Side-chain changes in a minibinder against a MarR family regulator

The target was a DNA-binding MarR family transcriptional regulator from Pseudomonadota.

Target sequence: MEKRTRRGEILTELILEIFRVNGEMLDIGNDLTRPHGLTSARWQVMGAVELAGQALTVSQIARRMGLARQGVQRIVNDLEKMELVIAERNLDHKRAPLFSISKAGEKVMAKIDKAQAQWVNRISRTLGEGELEQALQTLRTIRDRSEIHKPE

Starting design, an 87-residue minibinder: MMEEVKRRIRERFGKDPYVGIMFFEYDEQMFDAFLFIAGRFFEFAIEIKEGGFTVYNNNEEDLSKDVKTIEEALDFMEENINARLAQ

Predicted complex (target, then binder):
């Protein structure tokens, strides 16, 4: 009979809670972005490009986000049609354009950032600063160890 | 249609309280399904098409299947999950 240790049980419950929290955050992101014609998915793709600080191919965006390349391609196509991202020539891989955020995209992201800031400031009023910092460090530790110790 | 596929995924795989399932919607026709089963992570993408579905196994590059029904999509997912769990 395989049995989890107490720490293993808690980590398992934390993983399941991460899955639930992710679902809630996507719903909230849809609410925050809807007034600007965006969705959580479109917002997150733009965020990944912005965070990278450089233009990225669709494959690079998908890898950074842990998402399917074909799905990210659909998002990037939509964002390009909306003129929120710009295709750039990729001198290293001529068939894989690089994408960056347009000036219009920067303006939309700034508006959403303002709404998101208001929301996180409201929800965090009942959360201690020490609690948040400890949770953040624990999640970062889990991510780091998971990258090193993949399941057999 | 997408909500029904998601519901059927939860019904097929999510009865065990130690299974985690979450989704990422790209648009009205395509989403990713992430499953945590028996301590392992499984990633699929489901594309809804006229007349059926394409199911991608994101854990294995270039592995996909065109199917006509939700049941067939779930069967493909289950086959791939079971194959990895048997390793």
């Amino acid at each position: 009979m395989e049995k989890r240790t107490r720490r293993g049980e808690i980590l398992t419950e934390l993983i399941l809670e991460i899955f639930r929290v992710n679902g809630e955050m996507l719903d909230i992101g849809n609410d925050l972005t809807r007034p600007h014609g965006l969705t959580s998915a479109r917002w997150q793709v733009m965020g990944a490009v912005e965070l990278a600080g450089q233009a990225l191919t669709v494959s690079q965006i998908a890898r950074r986000m842990g998402l399917a390349r074909q799905g990210v391609q659909r998002i990037v196509n939509d964002l390009e049609k909306m003129e929120l991202v710009i295709a750039e020539r990729n001198l290293d891989h001529k068939r894989a354009p690089l994408f960056s955020i347009s000036k219009a995209g920067e303006k939309v992201m700034a508006k959403i950032d303002k709404a998101q800031a208001q929301w996180v400031n409201r929800i965090s009023r009942t959360l201690g600063e020490g609690e948040l910092e400890q949770a953040l460090q624990t999640l970062r530790t889990i991510r780091d160890r998971s990258e090193i110790h993949k399941p057999e | 249609m997408m909500e029904e596929v998601k519901r059927r995924i939860r019904e097929r795989f999510g009865k065990d309280p130690y299974v985690g399932i979450m989704f990422f919607e790209y648009d009205e026709q395509m989403f990713d399904a992430f499953l945590f089963i028996a301590g392992r992570f499984f990633e699929f993408a489901i594309e809804i098409k006229e007349g059926g579905f394409t199911v991608y196994n994101n854990n294995e590059e270039d592995l996909s299947k065109d199917v006509k029904t939700i049941e067939e999509a779930l069967d493909f997912m289950e086959e791939n999950i079971n194959a990895r769990l048997a390793q």

All structures and effects on binding described here were predicted computationally, and none was measured.

The Phe24Tyr/Asn58Asp change was predicted to be neutral for binding. On the binder's first strand, Tyr24 preserved phenylalanine's contacts with target Leu26, Ala41 and Leu67 and added a hydrogen bond to target Gln44. Loop residue 58 lost its slight contact with target Ala68, and binder Arg40 its bond to the target Glu152 backbone. The starting design remained the parent.

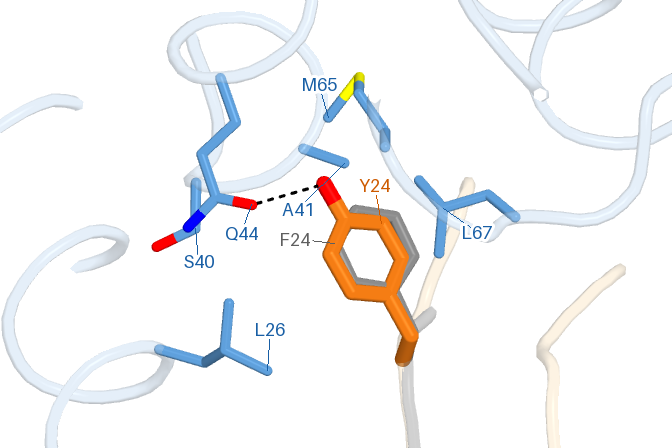
Phe24Tyr near target Leu26, Ala41, Gln44 and Leu67, with the old side chain gray, the new one orange and target residues blue. In every panel, a dashed line is a polar contact in that particular model; the text goes by what most predictions agree on, which may be fewer bonds.

What Phe23Ser/Gln29Trp produced was much weaker predicted binding. Phe23, on strand 1, had only grazed the target, whereas loop residue Gln29 had hydrogen-bonded to target Arg74. The variant could not be placed reliably on the target, so neither change could be singled out.

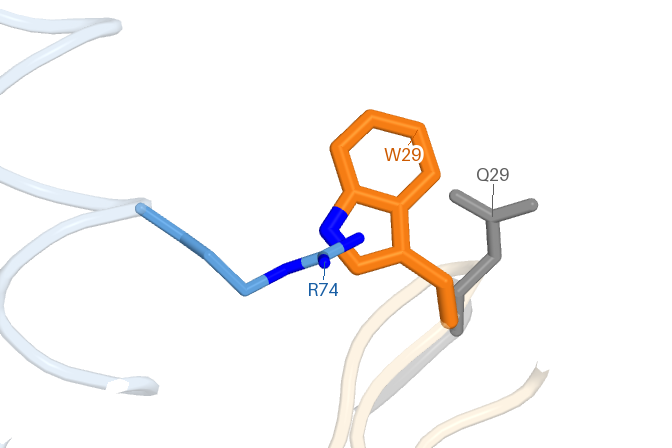
Gln29Trp beside target Arg74, with the variant overlaid on the parent's pose.

Phe36Tyr/Ala45Asp was weaker than the parent in predicted binding. Tyr36, on strand 2, still lay against target Ile15 and Phe19 and also reached Leu16, while Asp45, on strand 3, gained a hydrogen bond to target Gln70. Losses elsewhere, at target Ala68, Gly71 and Val72, may have outweighed these additions.

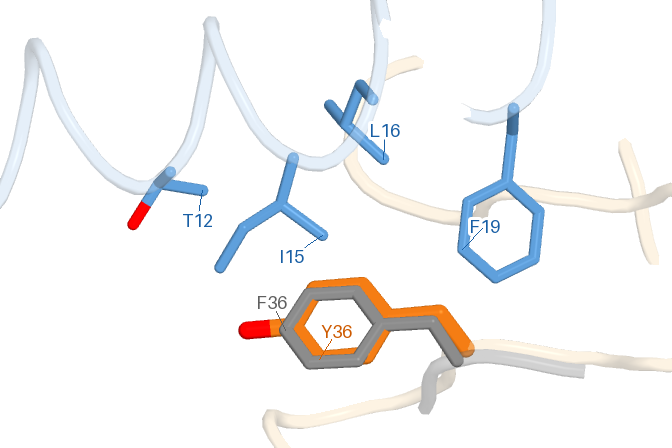
Phe36Tyr with target Ile15, Leu16 and Phe19.

The predicted effect of Tyr26Leu/Asn58Met on binding was a large reduction. Binder Tyr26, on strand 1, had covered target Leu67, Gly71, Val72 and Ile75 and hydrogen-bonded to the Ala68 backbone. Leucine, shorter and without a hydroxyl, lost that bond and the Val72 contact. This probably mattered more than Met58 settling against target Ala68, although the changes were not separated.

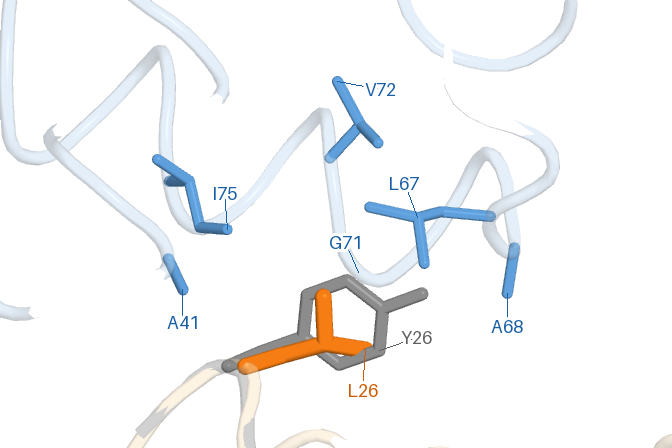
Tyr26Leu with target Leu67, Ala68, Gly71, Val72 and Ile75.

The Asp27Asn change was predicted to hurt binding severely. Asp27, on strand 1, had formed a salt bridge with target Arg74, whereas the similarly sized but uncharged asparagine made only marginal contact. The bridge appeared to be worth more than any repulsion from nearby target Asp78.

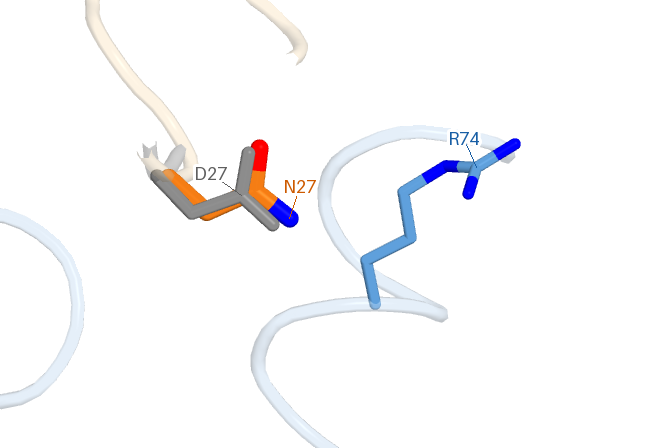
Asp27Asn beside target Arg74.

Phe24Arg produced much weaker predicted binding. Arginine still met target Leu26 and Leu67 and gained a hydrogen bond to the Gly66 backbone, but it lost Ala41, and the bonds from binder Asp32 and Arg40 disappeared. A flexible, charged side chain seemed a poor substitute for a ring in this largely nonpolar site.

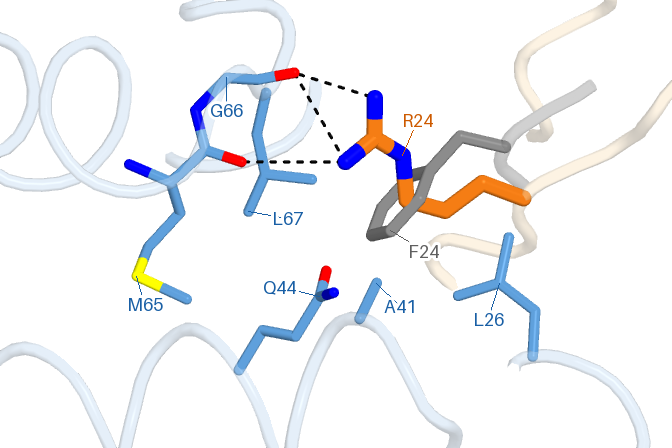
Phe24Arg with target Leu26, Ala41, Gly66 and Leu67.

Against the parent, predicted binding of Phe24Met/Phe41Leu was far weaker. Met24 gave up target Leu26 while reaching Gln44, and Leu41, on strand 3, kept target Phe19 but lost Ile15. Both replacements were hydrophobic, suggesting that aromatic size or shape mattered at one or both positions.

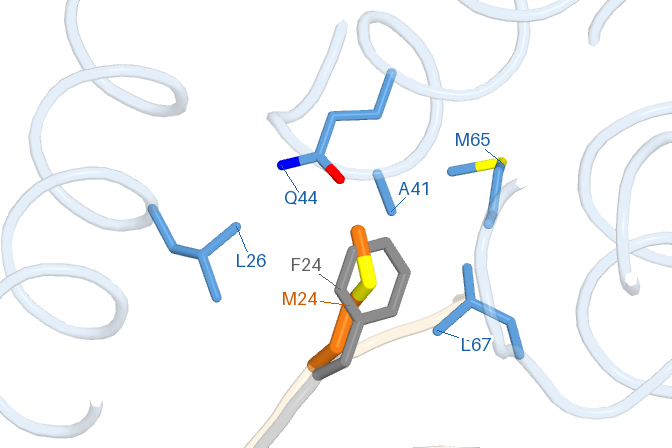
Phe24Met with target Leu26, Ala41, Gln44 and Leu67.

The effect of Lys68Glu on predicted binding was neutral. This binder loop position had no consistent target contact with either charge. Binder Arg40 again lost its bond to the target Glu152 backbone, which therefore seemed dispensable. The change was not kept.

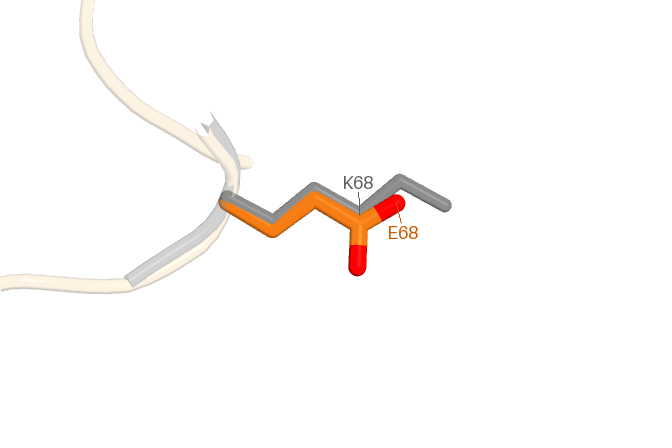
Lys68Glu, with no target residue close enough to be drawn.

The Phe34Tyr change was predicted to hurt binding. Phe34, on strand 2, had rested against target Leu67, and tyrosine exchanged that contact for a hydrogen bond to the Gly66 backbone. The polar bond apparently did not repay the lost hydrophobic contact.

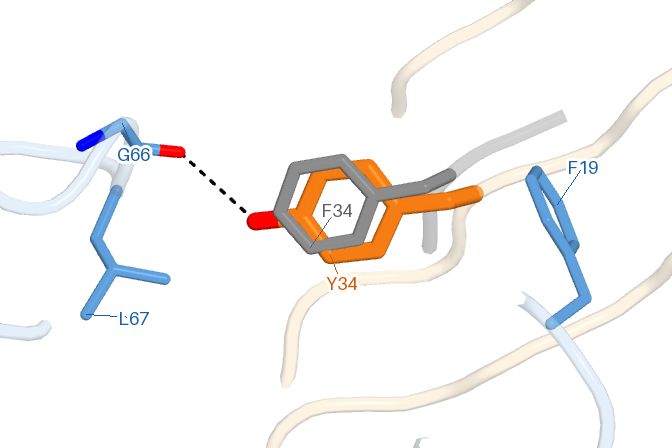
Phe34Tyr with target Phe19, Gly66 and Leu67.

What Met30Ile produced was weaker predicted binding. Met30, on strand 2, had lain across Gln70, Gly71 and Arg74 of a target helix, and isoleucine no longer reached Gly71. Glycine leaves a hollow in a helix surface, which the long, unbranched methionine probably filled better.

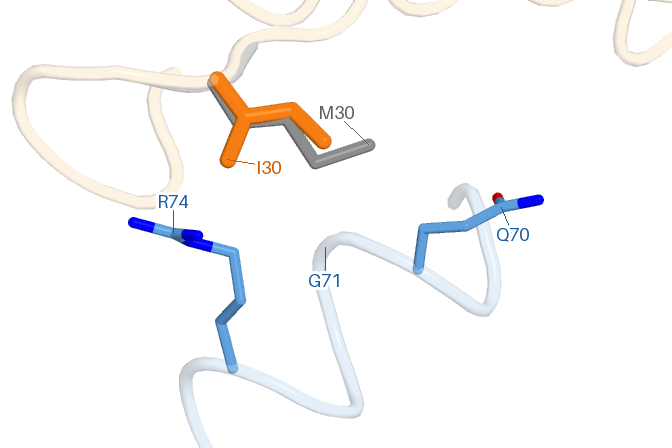
Met30Ile with target Gln70, Gly71 and Arg74.

Ile21Arg/Tyr26Gln was far weaker than the parent in predicted binding. Ile21, on strand 1, had only skirted target Phe19, while Tyr26 had made extensive contacts between target Leu67 and Ile75. No dependable binding arrangement emerged for the variant. Loss of the tyrosine was a plausible cause, but the new arginine could also have disturbed the strand.

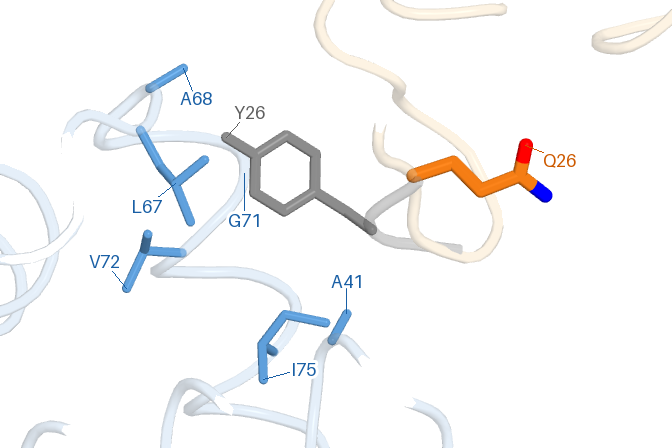
Tyr26Gln with target Leu67, Ala68, Gly71 and Ile75, the variant overlaid on the parent's pose.

The predicted effect of Glu43Gln on binding was an improvement. Glu43, on strand 3, had scarcely met target Gly66, whereas glutamine hydrogen-bonded to its backbone. An amide can donate a hydrogen to a backbone carbonyl, which a charged carboxylate cannot, and this likely explained the gain. The variant became the parent.

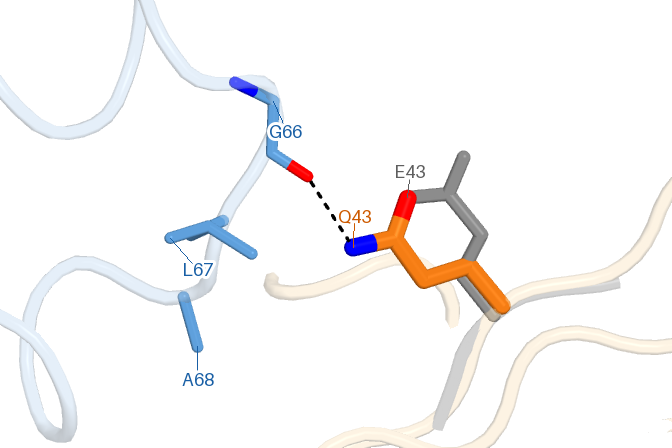
Glu43Gln with target Gly66, Leu67 and Ala68.

The Asp27Asn change, repeated in the new parent, was predicted to hurt binding. The salt bridge to target Arg74 disappeared, as did the hydrogen bond from binder Gln29 to that arginine. The penalty was smaller than before but again pointed to a need for negative charge here.

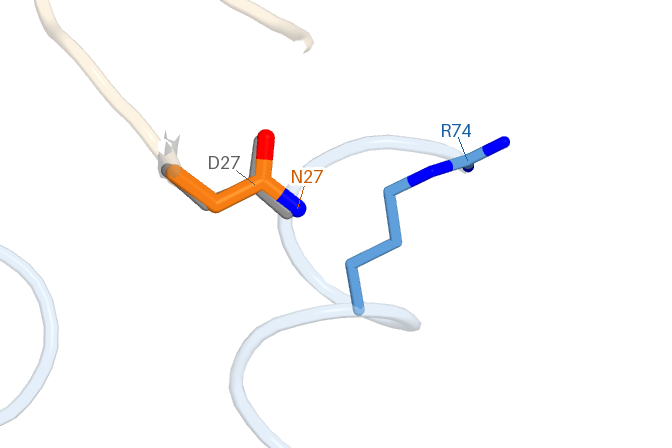
Asp27Asn in the Gln43 parent, beside target Arg74.

Phe24Tyr/Asp32Ser produced tighter predicted binding. Tyr24 retained its nonpolar contacts and hydrogen-bonded to target Gln44. On strand 2, Ser32 gave up aspartate's bond to the target Ala68 backbone, while binder Gln43 gained a bond to that backbone and a contact with target Leu67. The smaller serine may have made room for Gln43, although neither change was tested alone. This variant became the parent.

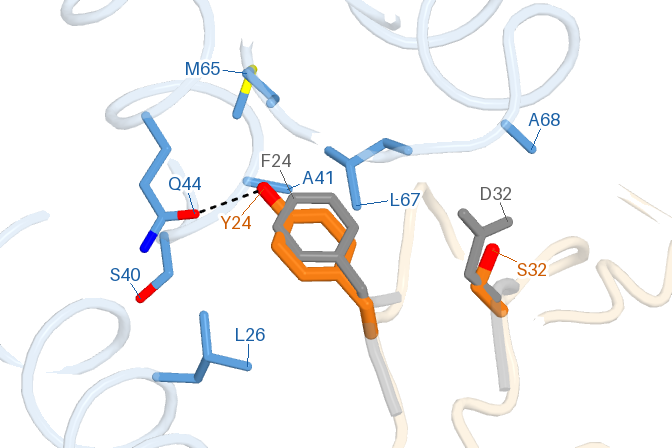
Phe24Tyr/Asp32Ser with target Leu26, Ala41, Gln44, Leu67 and Ala68.

Gln29Asn and the parent were about equivalent in predicted binding. The shorter amide lost the hydrogen bond to target Arg74, and binder Gln43 drew away from target Leu67. Neither contact appeared essential, and the parent was retained.

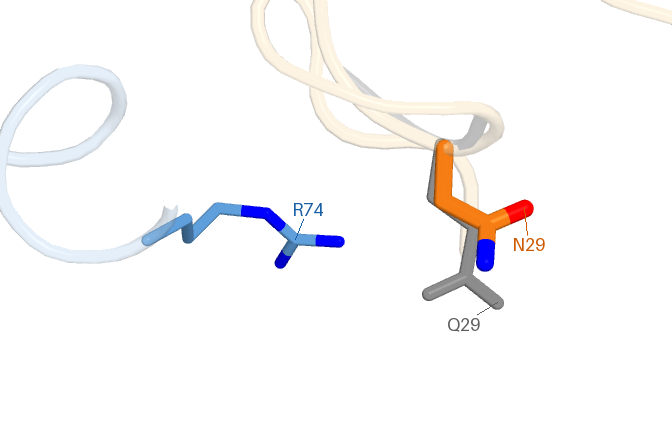
Gln29Asn beside target Arg74.

The effect of Tyr26Thr/Gln87His on predicted binding was a large reduction. Thr26 touched target Gly71, Arg74 and Ile75 but lost Leu67 and the bond to the Ala68 backbone, and binder Asp27 and Gln29 also lost contacts with Arg74. The binder's terminal Gln87 had merely brushed target Glu152, so removal of the tyrosine was the likelier cause.

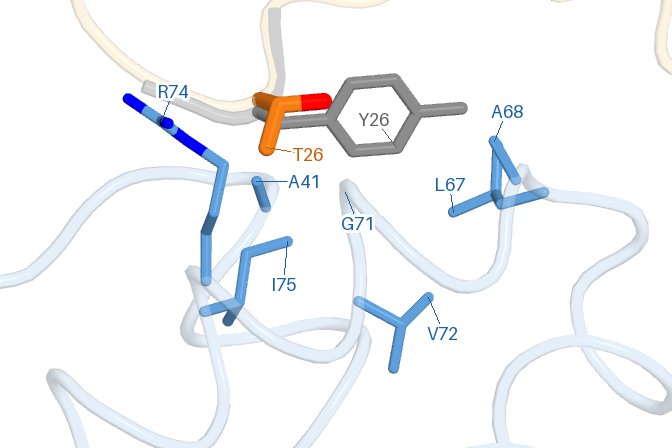
Tyr26Thr with target Leu67, Ala68, Gly71, Arg74 and Ile75.

The Phe34Arg/Leu35Ala change was predicted to hurt binding. Arg34 left target Leu67, and binder Gln43 lost its contacts with target Leu67 and Ala68. Position 35, also on strand 2, remained at the fringe of target Phe19. As with Phe34Tyr, uncovering Leu67 was a likely cost, though the alanine may have contributed.

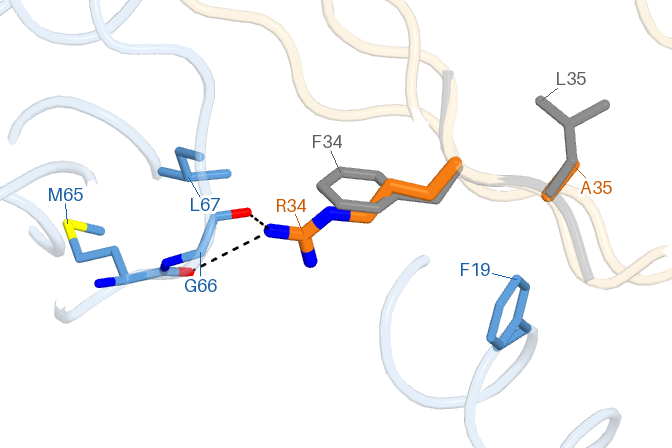
Phe34Arg/Leu35Ala with target Phe19, Gly66 and Leu67.

Tyr56Phe left predicted binding essentially unaltered. Either ring, on strand 4, rested against target Gln70, suggesting that the hydroxyl added little. The change was not carried forward.

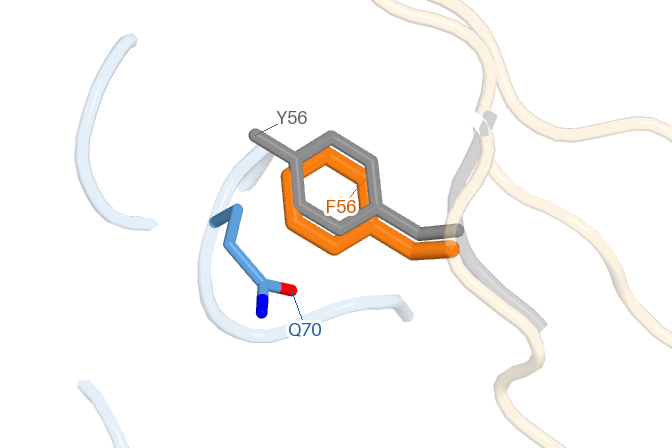
Tyr56Phe beside target Gln70.

Compared with the parent, Tyr24Phe/Asn58Leu was about equivalent in predicted binding. Phe24 kept target Leu26, Ala41 and Leu67 without the bond to Gln44, and Leu58 met target Ala68 as asparagine had. Binder Gln43 lost its Leu67 and Ala68 contacts, while binder Tyr26 gained contact with Ala68. The Gln44 bond thus seemed optional, and the added Gln43 contacts could not firmly explain the earlier gain. The parent was retained.

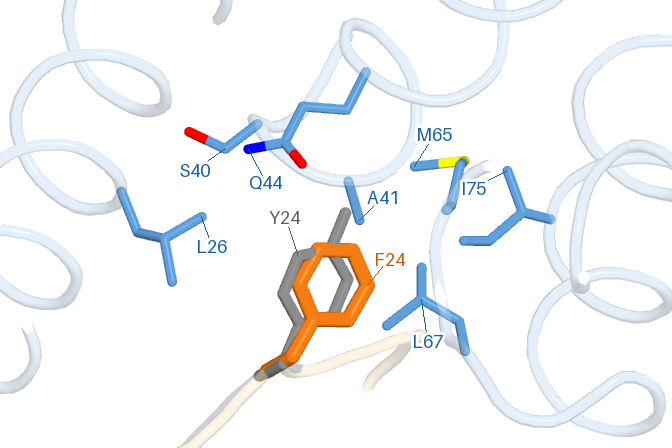
Tyr24Phe with target Leu26, Ala41, Gln44 and Leu67.

The best design overall carried Phe24Tyr/Asp32Ser/Glu43Gln. It had a confidently modelled interface and was predicted to bind far better than the starting design.

Final sequence: MMEEVKRRIRERFGKDPYVGIMFYEYDEQMFSAFLFIAGRFFQFAIEIKEGGFTVYNNNEEDLSKDVKTIEEALDFMEENINARLAQ

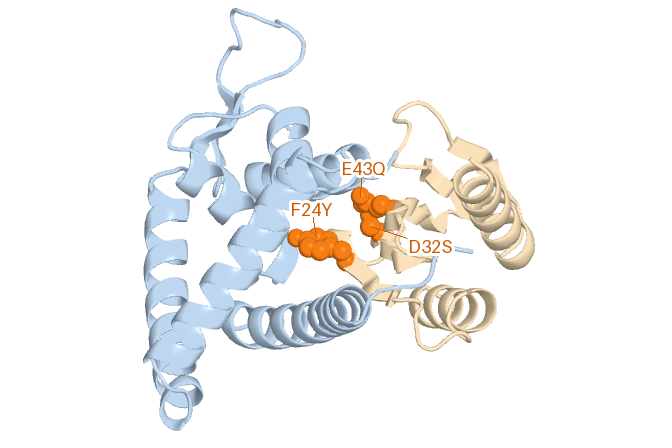
The final complex, with the target pale blue, the binder pale orange and side chains differing from the start as orange spheres.

The predictions favored aromatic side chains around target Leu67: phenylalanine or tyrosine at binder position 24, tyrosine at 26 and phenylalanine at 34. Every variant replacing Tyr26 fared far worse, though each carried a second change. Along the adjoining target helix, they favored Met30 over Gly71 and a negative charge at 27 facing Arg74, which also formed a salt bridge with binder Glu47. Binder Met22, Phe36 and Phe41 covered target Phe19, with the two rings also meeting Ile15, but their individual contributions were not isolated. Near the target's Gly66 to Ala68 loop, glutamine was preferred to glutamate at binder position 43, and serine at 32 was favored in combination with Tyr24. Binder positions 29, 56 and 68 tolerated asparagine, phenylalanine and glutamate, respectively.

The changes to avoid, by these predictions, were neutralizing Asp27, replacing Met30 with a shorter branched residue, removing interface rings, and trading nonpolar contact at 24 or 34 for a hydrogen bond to target Gly66.